Mutational analysis of a minibinder against a Eubacteriales transferase

The starting design was a 65-residue minibinder that rested two helices and their adjoining loops against a transferase from Eubacteriales. All structures and binding outcomes described here were computed, and none was tested by experiment.

Target sequence: MAKFFLYLKEWIWDLFVNGIISSYLVHFKVRNIFYYIAGIKKISVKKSAIHARCYISGKNIEIKEGSYINKECLLDAKGGNITIGKNVGIGYRCQLLTTNHSYTDKKKRTGKVIASDITIGDGCWIGAGSIINPGVTIGDGCVIASGSVVTRDCISNGLYAGVPAKMIKRLE

Starting binder sequence: MDELIFRSERERERFDRSFDDWLNDDDFFGDEPPTPAERAAFRAQYLLLFAYSRANGDGLFDDLD

Here is the predicted structure of the unmutated complex.
């Protein structure tokens, strides 16, 4: 009985957050109000924006003021926390992934869940279509070129690109 | 709805100042002023946030004088 109500509650939350709040039925100016009421409480409700058609898994997402997450991003915070600093721009269709699997068993490569946090420092620009892997810390002031796959920490004030992303040059 | 939420006229005036500041703040995506109907809808939703925040004690509106 208790498990049934928990599953129903989780399903209703997902329907509300990812079916309704994320949609174009909700104006971007007010979308954060509904995310906040739904339990995503570490976002800067008044001074950040999460644009339409993002998919959000989990509630441990922090977004500081001046930051935006553009349309159609995947925010996987079910396993780990996502922390986004001040004045960060996250481009279209980015994926922030906090969940991984142990792959030591050749009979089932999707083994035990391993969760690791993502941290994006202040002032970063994450180019459209980028993937940020679990456990990555991106230092302040980084630019991640569109379409990059970030598999390791990024030192502050760098331009990173590629699959896997590597520093292209230092920024001032 | 105001009578159900605000404890005083001063509180309502502070809320409305906060709402106007929020509505007119530069944001990254909008440069057209809202119509009167849009403004009213935004105010209602901002008021929902105010009531929710007060009920939960989370301090989102603690910077009102």
């Amino acid at each position: 009985m208790a498990k049934f109500f928990l599953y129903l509650k989780e399903w209703i939350w997902d329907l509300f957050v990812n079916g309704i709040i994320s949609s174009y039925l909700v104006h971007f100016k007010v979308r954060n109000i509904f995310y906040y009421i739904a339990g995503i409480k570490k976002i800067s409700v008044k001074k950040s924006a999460i644009h339409a058609r993002c998919y959000i898994s989990g509630k441990n997402i922090e977004i500081k003021e001046g930051s935006y997450i553009n349309k159609e991003c995947l925010l996987d915070a079910k396993g780990g926390n996502i922390t986004i600093g001040k004045n960060v721009g996250i481009g279209y269709r980015c994926q922030l992934l906090t969940t991984n699997h142990s792959y030591t068993d050749k009979k089932k490569r999707t083994g035990k869940v391993i969760a690791s946090d993502i941290t994006i420092g202040d002032g970063c620009w994450i180019g459209a279509g980028s993937i940020i892997n679990p456990g990555v810390t991106i230092g302040d002031g980084c630019v991640i070129a569109s379409g990059s796959v970030v598999t390791r920490d990024c030192i502050s004030n760098g331009l990173y690109a590629g699959v896997p992303a590597k520093m292209i040059k230092r920024l001032e | 709805m105001d009578e159900l939420i605000f404890r005083s006229e001063r509180e309502r005036e502070r809320f409305d100042r906060s709402f106007d500041d929020w509505l007119n703040d530069d944001d990254f995506f909008g440069d057209e002023p809202p119509t009167p109907a849009e403004r009213a809808a935004f105010r209602a939703q901002y008021l929902l946030l105010f009531a929710y925040s007060r009920a939960n004690g989370d301090g989102l509106f603690d910077d009102l004088d």

The binder's second helix laid F42, Q45, L48, L49 and Y52 along a largely hydrophobic target helix bearing V30, I33, F34, Y36 and I37. From the first helix, W22 packed on target K29, V30 and K46, while the binder's tail reached target Y36 and K46. In what follows, mutated residues belong to the binder and the residues they contact belong to the target.

The first mutant was F28L+Q45I+S53D. F28 had touched target G66, Q45 had lain on V30 and F34, and S53 had no steady partner. My guess from the models was that it strengthened binding, and it became the running best. L28 moved to target K47 and S48, I45 added I33, and D53 stayed free. Binder W22 also reached I33, and D58 formed a salt bridge with target K41. Isoleucine plausibly suited the nonpolar helix better than glutamine, although its effect was not isolated.

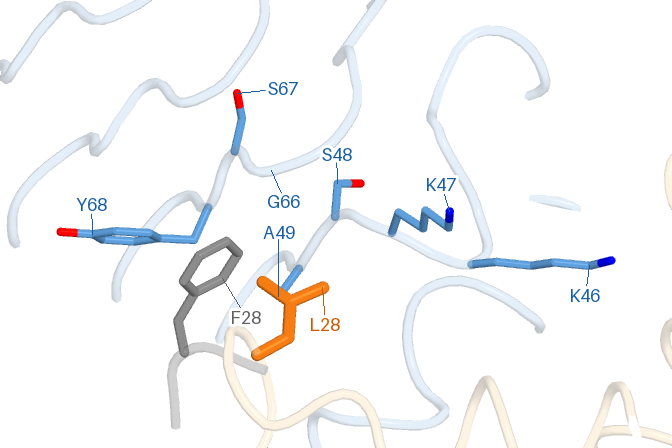
F28L near target K47, S48 and G66, with the old side chain gray, the new one orange and target residues blue. Each close-up shows one of several predicted models, with close polar atoms joined by dashes; the discussion ignores those that don't recur across predictions.

In I45S+N56S+D58N+L60F, the outgoing I45 had covered target V30, I33 and F34, N56 had grazed K41, D58 had bonded to Y36 and K41, and L60 had packed on Y36 and V45. In terms of predicted binding, this was a large step backward. F60 kept the leucine's contacts, but S45 lost I33, neutral N58 lost the salt bridge, and binder W22 lost its hydrogen bond and some packing. Both hydrophobic burial and charge pairing probably suffered.

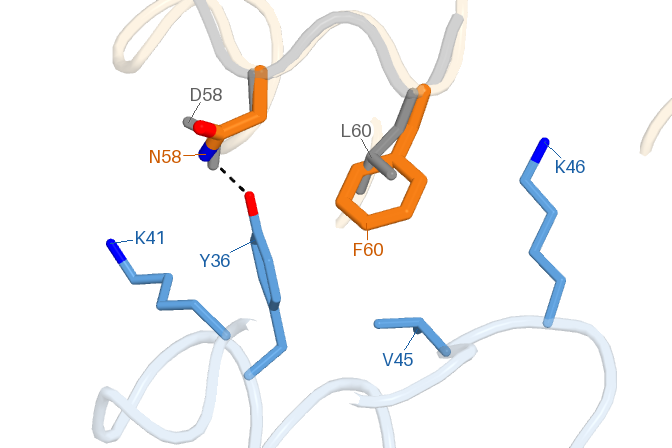
L60F and D58N beside target Y36, K41, V45 and K46.

W22L+L23S+D25S+L60F altered both ends of the site. W22 had packed on target K29, V30, I33 and K46, its backbone hydrogen bonded to K29. L23 and D25 had brushed K29, and L60 had lain on Y36 and V45. The computed call was far worse, and no reliable binding position emerged. Leucine may have been too small to replace the indole, though the other mutations could have contributed.

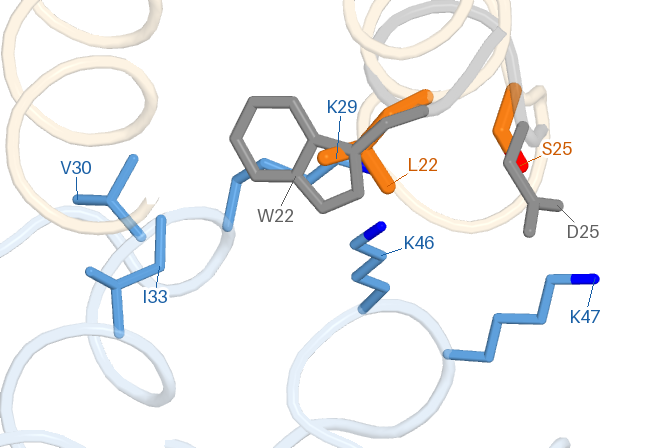
W22L and D25S, overlaid on the earlier pose, near target K29, V30, I33 and K46.

F29Y+I45A+F61E replaced residues that had packed on target H27, the V30/I33/F34 patch and K46, respectively. The models suggested that it weakened binding. Y29 gained packing and a hydrogen bond to the backbone of target S48, but A45 fell short of I33, and E61 found no steady partner despite the nearby lysine. The lost nonpolar contact apparently outweighed the gains.

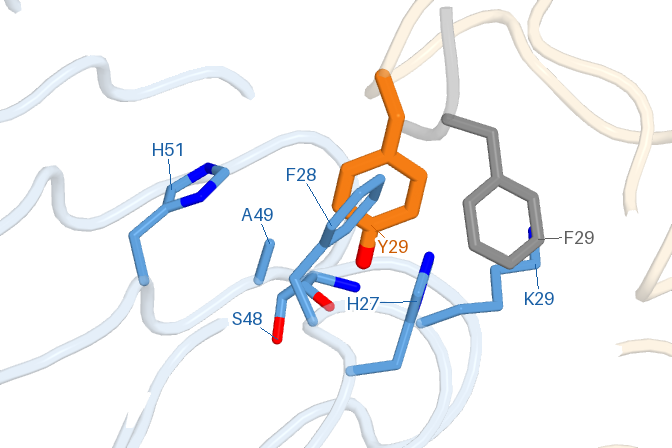
F29Y among target F28, K29, S48 and A49.

F6L+E11Q+D31M+D63E changed residues that had no steady contact with the target. Predicted binding improved, and this mutant became the running best. M31 packed on target F28 and K29, E63 formed a salt bridge with K46, and binder F29 gained A49 and H51. L6 and Q11 remained uninvolved. A flexible hydrophobic side chain and a longer acid probably extended the interface at its edges, though their shares could not be separated.

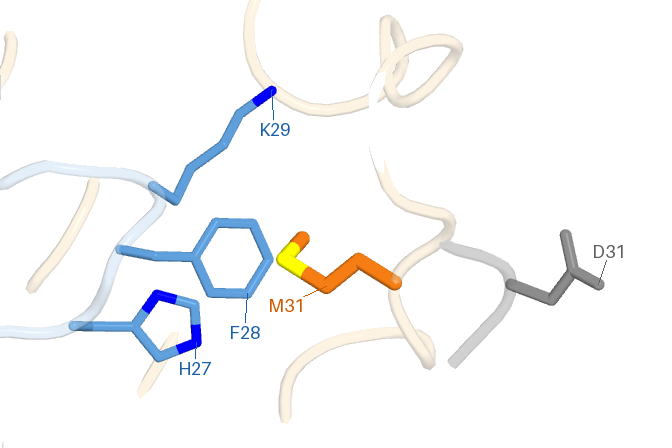
D31M beside target H27, F28 and K29, with the old binder overlaid on the new pose.

Next came L23K+D25E+Y46I+F61Y. L23 had grazed target K29, the backbone of D25 had hydrogen bonded to it, and Y46 and F61 had both packed on K46. The verdict from modelling was far worse, with the binder's placement left uncertain. Aromatic rings suit the long aliphatic stem of lysine, so losing Y46 may have mattered, as may placing K23 near target K29.

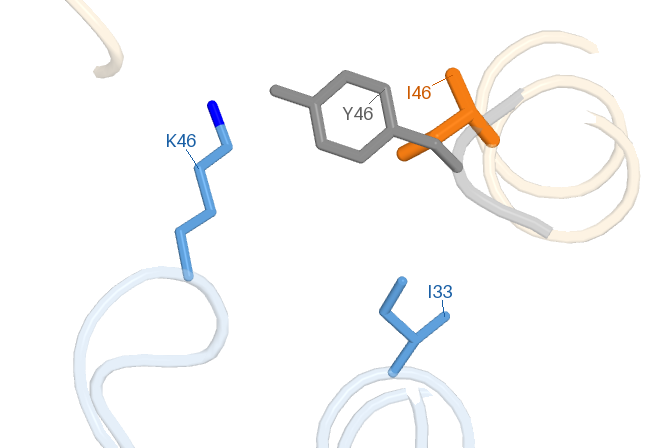
Y46I, overlaid on the earlier pose, near target I33 and K46.

W22Y+D25R+M31I+Y52W removed the indole spanning target K29, V30, I33 and K46. D25 had bonded to K29, M31 had covered F28 and K29, and Y52 had lain on Y36 and I37. I expected weaker binding on the basis of the models. Y22 and R25 made hydrogen bonds to the target backbone, and W52 kept the tyrosine's partners. However, Y22 left V30 and I33, and I31 disengaged, suggesting that the new polar bonds did not repay the lost packing.

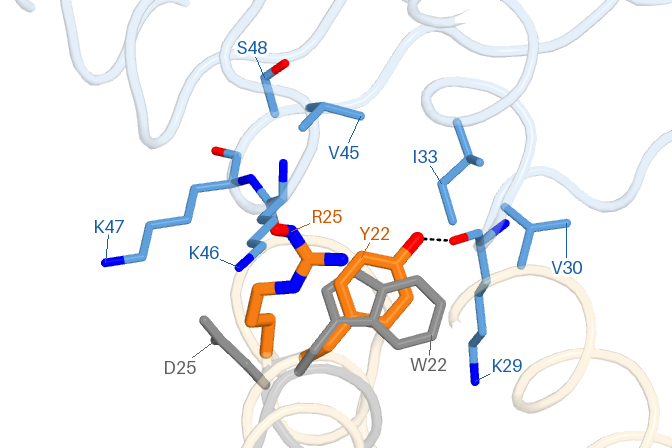
W22Y and D25R near target K29, V30, I33, K46 and K47.

In L23H+I45F+Y52G+L60G, the original residues had touched target K29, the V30/I33/F34 patch, Y36 and I37, and Y36 and V45, respectively. Predicted binding fell far behind the running best, and the complex could not be placed with confidence. The glycines removed side chains covering target Y36 and may have loosened the binder's fold, so the effect of a ring at position 45 remained unclear.

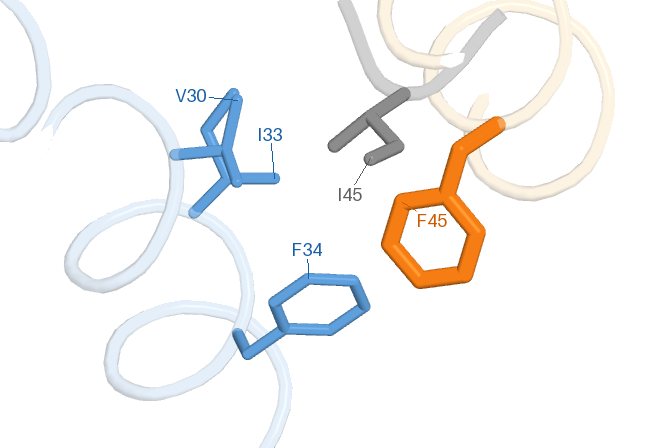
I45F, overlaid on the earlier pose, against target V30, I33 and F34.

F42L+I45D+Y46E concentrated on the second helix, where F42 had packed on target H27 and V30, I45 on V30, I33 and F34, and Y46 on K46. The prediction was far worse, without a dependable pose. Burying aspartate against a nonpolar surface was probably costly, and the aromatic rings on either side had gone too.

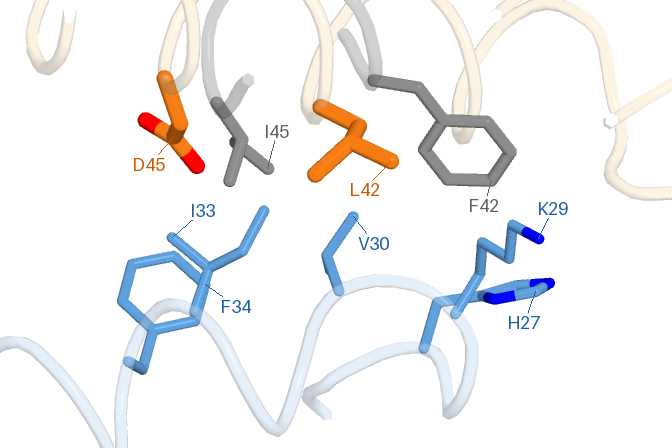
I45D and F42L, overlaid on the earlier pose, near target H27, V30, I33 and F34.

L28R+F42Q+L48Y+L60R replaced hydrophobic residues resting on target S48 and G66, H27 and V30, I37, and Y36 and V45, respectively. My reading of the models was that it greatly weakened binding. No convincing arrangement was found. The arginines may have been repelled by this lysine-rich site, while glutamine would have covered target V30 poorly.

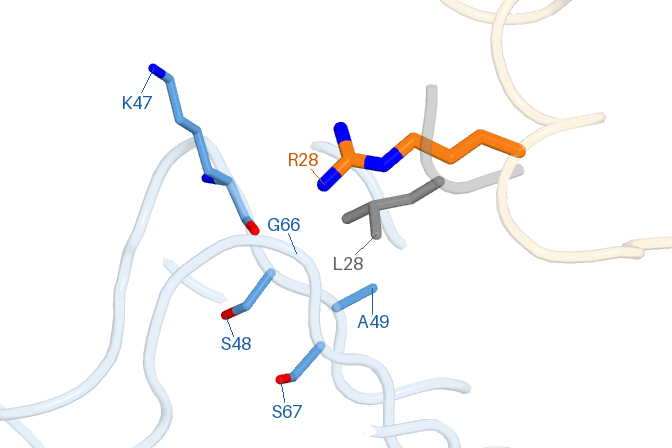
L28R near target K47, S48 and G66.

In A41Y+L49G+Y52V, A41 had lacked a steady partner, L49 had packed on target I33, Y36 and V45, and Y52 on Y36 and I37. For computed binding, this was a step backward. V52 kept its partners, but G49 made only glancing contact, Y41 merely brushed V30 and F34, and binder L60 lost its backbone hydrogen bond to K46. Glycine probably left a hollow at the center of the interface.

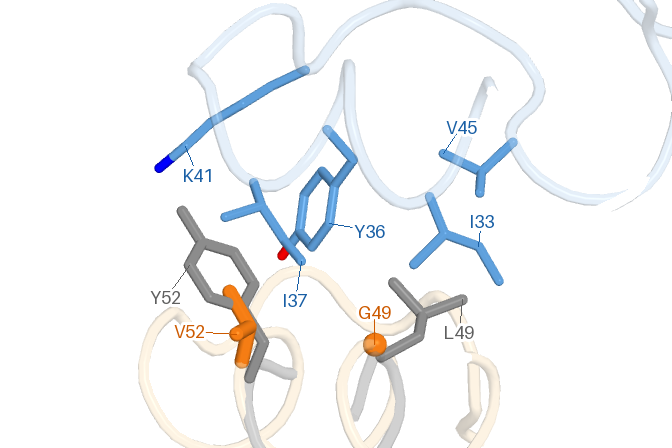
Y52V and L49G against target I33, Y36, I37 and V45.

W22F+L23M+Y46W exchanged the indole on target K29, V30, I33 and K46, the leucine grazing K29, and the tyrosine on K46. The modelled call was far worse. M23 still grazed K29, F22 lost I33, and W46 swung from K46 to I33. Binder L49 and L60 both lost target V45, suggesting that the resized rings disturbed neighboring packing despite the conservative chemistry.

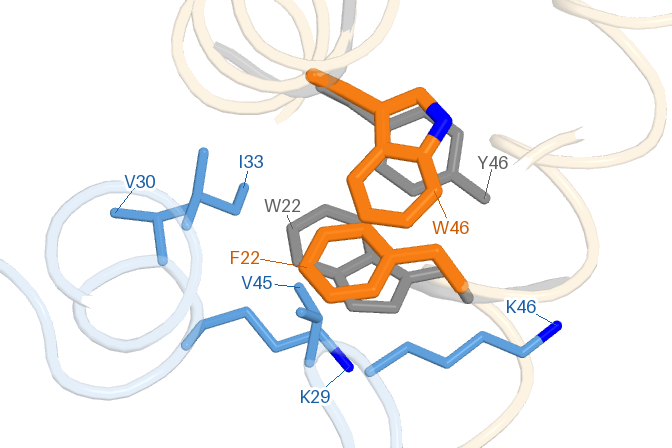
W22F and Y46W near target K29, V30, I33 and K46.

D25N+L28I+F29L lay within one loop. D25 had bonded through its backbone to target K29, L28 had touched S48 and G66, and F29 had packed on F28, A49, H51 and Y68. The models pointed to weaker binding. N25 kept the bond, L29 retained only F28 and H51, and I28 took over A49 and Y68. With so much contact preserved, the cause was unclear.

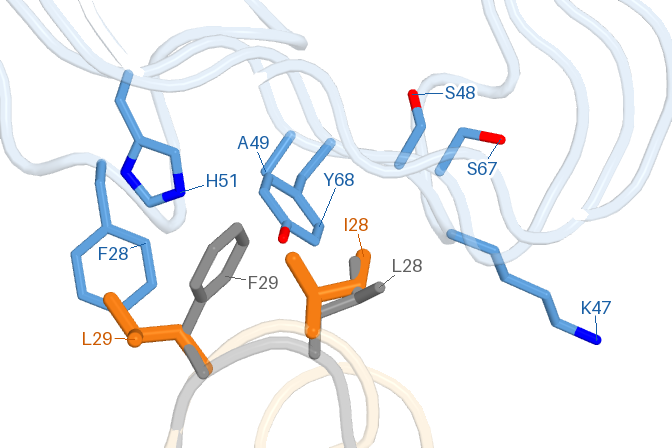
L28I and F29L near target F28, S48, A49, H51 and Y68.

In W22Q+F42Y+L60M, W22 and F42 had shared target V30, W22 also reaching K29, I33 and K46, while L60 had covered Y36 and V45. Predicted binding dropped far below the running best, and no trustworthy pose remained. Trading a broad ring for a polar amide was the most drastic change and a plausible cause.

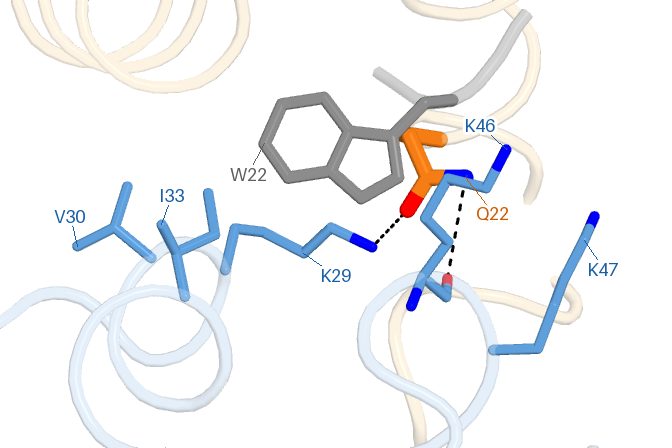
W22Q near target K29, V30, I33 and K46.

L28D+F29N+L48M replaced the loop residues on target S48 and G66 and on F28, A49, H51 and Y68, together with the leucine on I37. The computed call was no real difference. D28 disengaged, N29 kept target F28 and hydrogen bonded to H51, and M48 added F34. Either the loop's hydrophobic contacts were dispensable or the new interactions compensated for them.

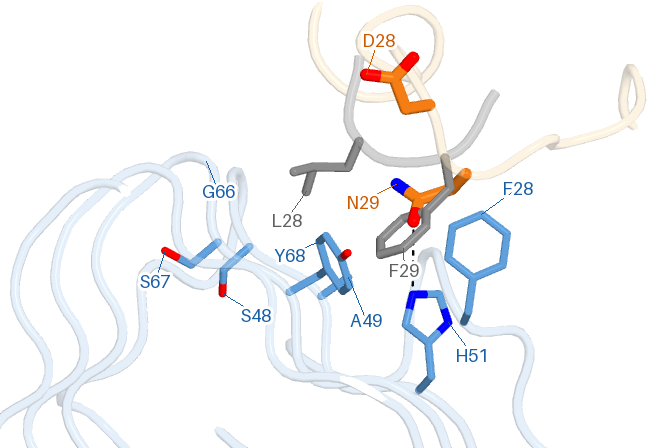
F29N and L28D near target F28, S48, H51 and G66.

In W22Q+M31W+N56D+L60I, W22 had bridged target K29, V30, I33 and K46, M31 had packed on F28 and K29, N56 had grazed K41, and L60 had lain on Y36 and V45. My guess from the modelling was much weaker binding, and the binder again had no secure position. The result fitted a need for tryptophan at 22 or leucine at 60, without distinguishing them.

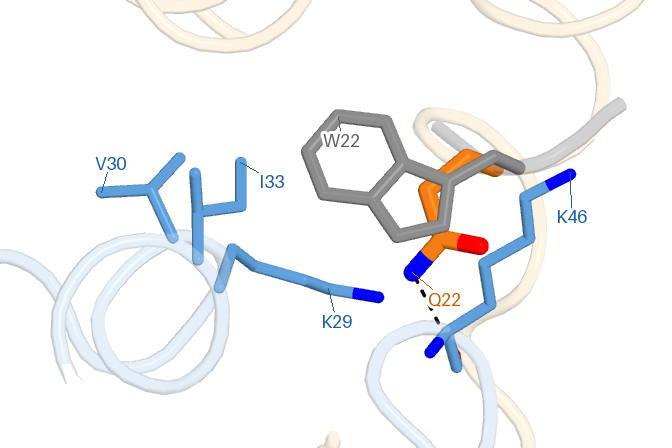
W22Q beside target K29, V30, I33 and K46.

The best design overall carried F28L+Q45I+S53D and F6L+E11Q+D31M+D63E. It had a confidently modelled interface and was predicted to bind better than the start.

Final binder sequence: MDELILRSERQRERFDRSFDDWLNDDDLFGMEPPTPAERAAFRAIYLLLFAYDRANGDGLFDELD

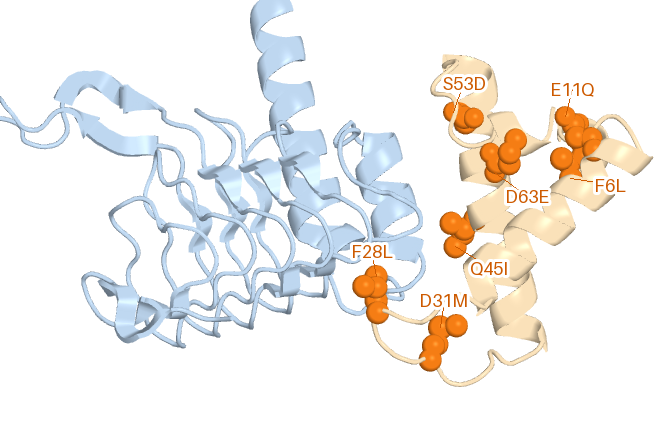
The final complex, with the target pale blue, the binder pale orange and side chains differing from the start as orange spheres.

The predictions favored continuous hydrophobic cover of the target helix from V30 to I37, supplied by binder W22, F42, I45, L49 and Y52, with L60 on target Y36 and V45. Every mutant that replaced W22, I45 or L60 fared worse, though always alongside other mutations. Around this core, the models favored aromatic Y46 and F61 against target K46, methionine at 31 against target F28 and K29, and acids at 58 and 63 paired with target K41 and K46. Binder positions 28, 29 and 48 tolerated some substitutions. The predictions argued against small or polar side chains in the core, resizing the rings at 22 and 46, and adding positive charge near the target's lysines.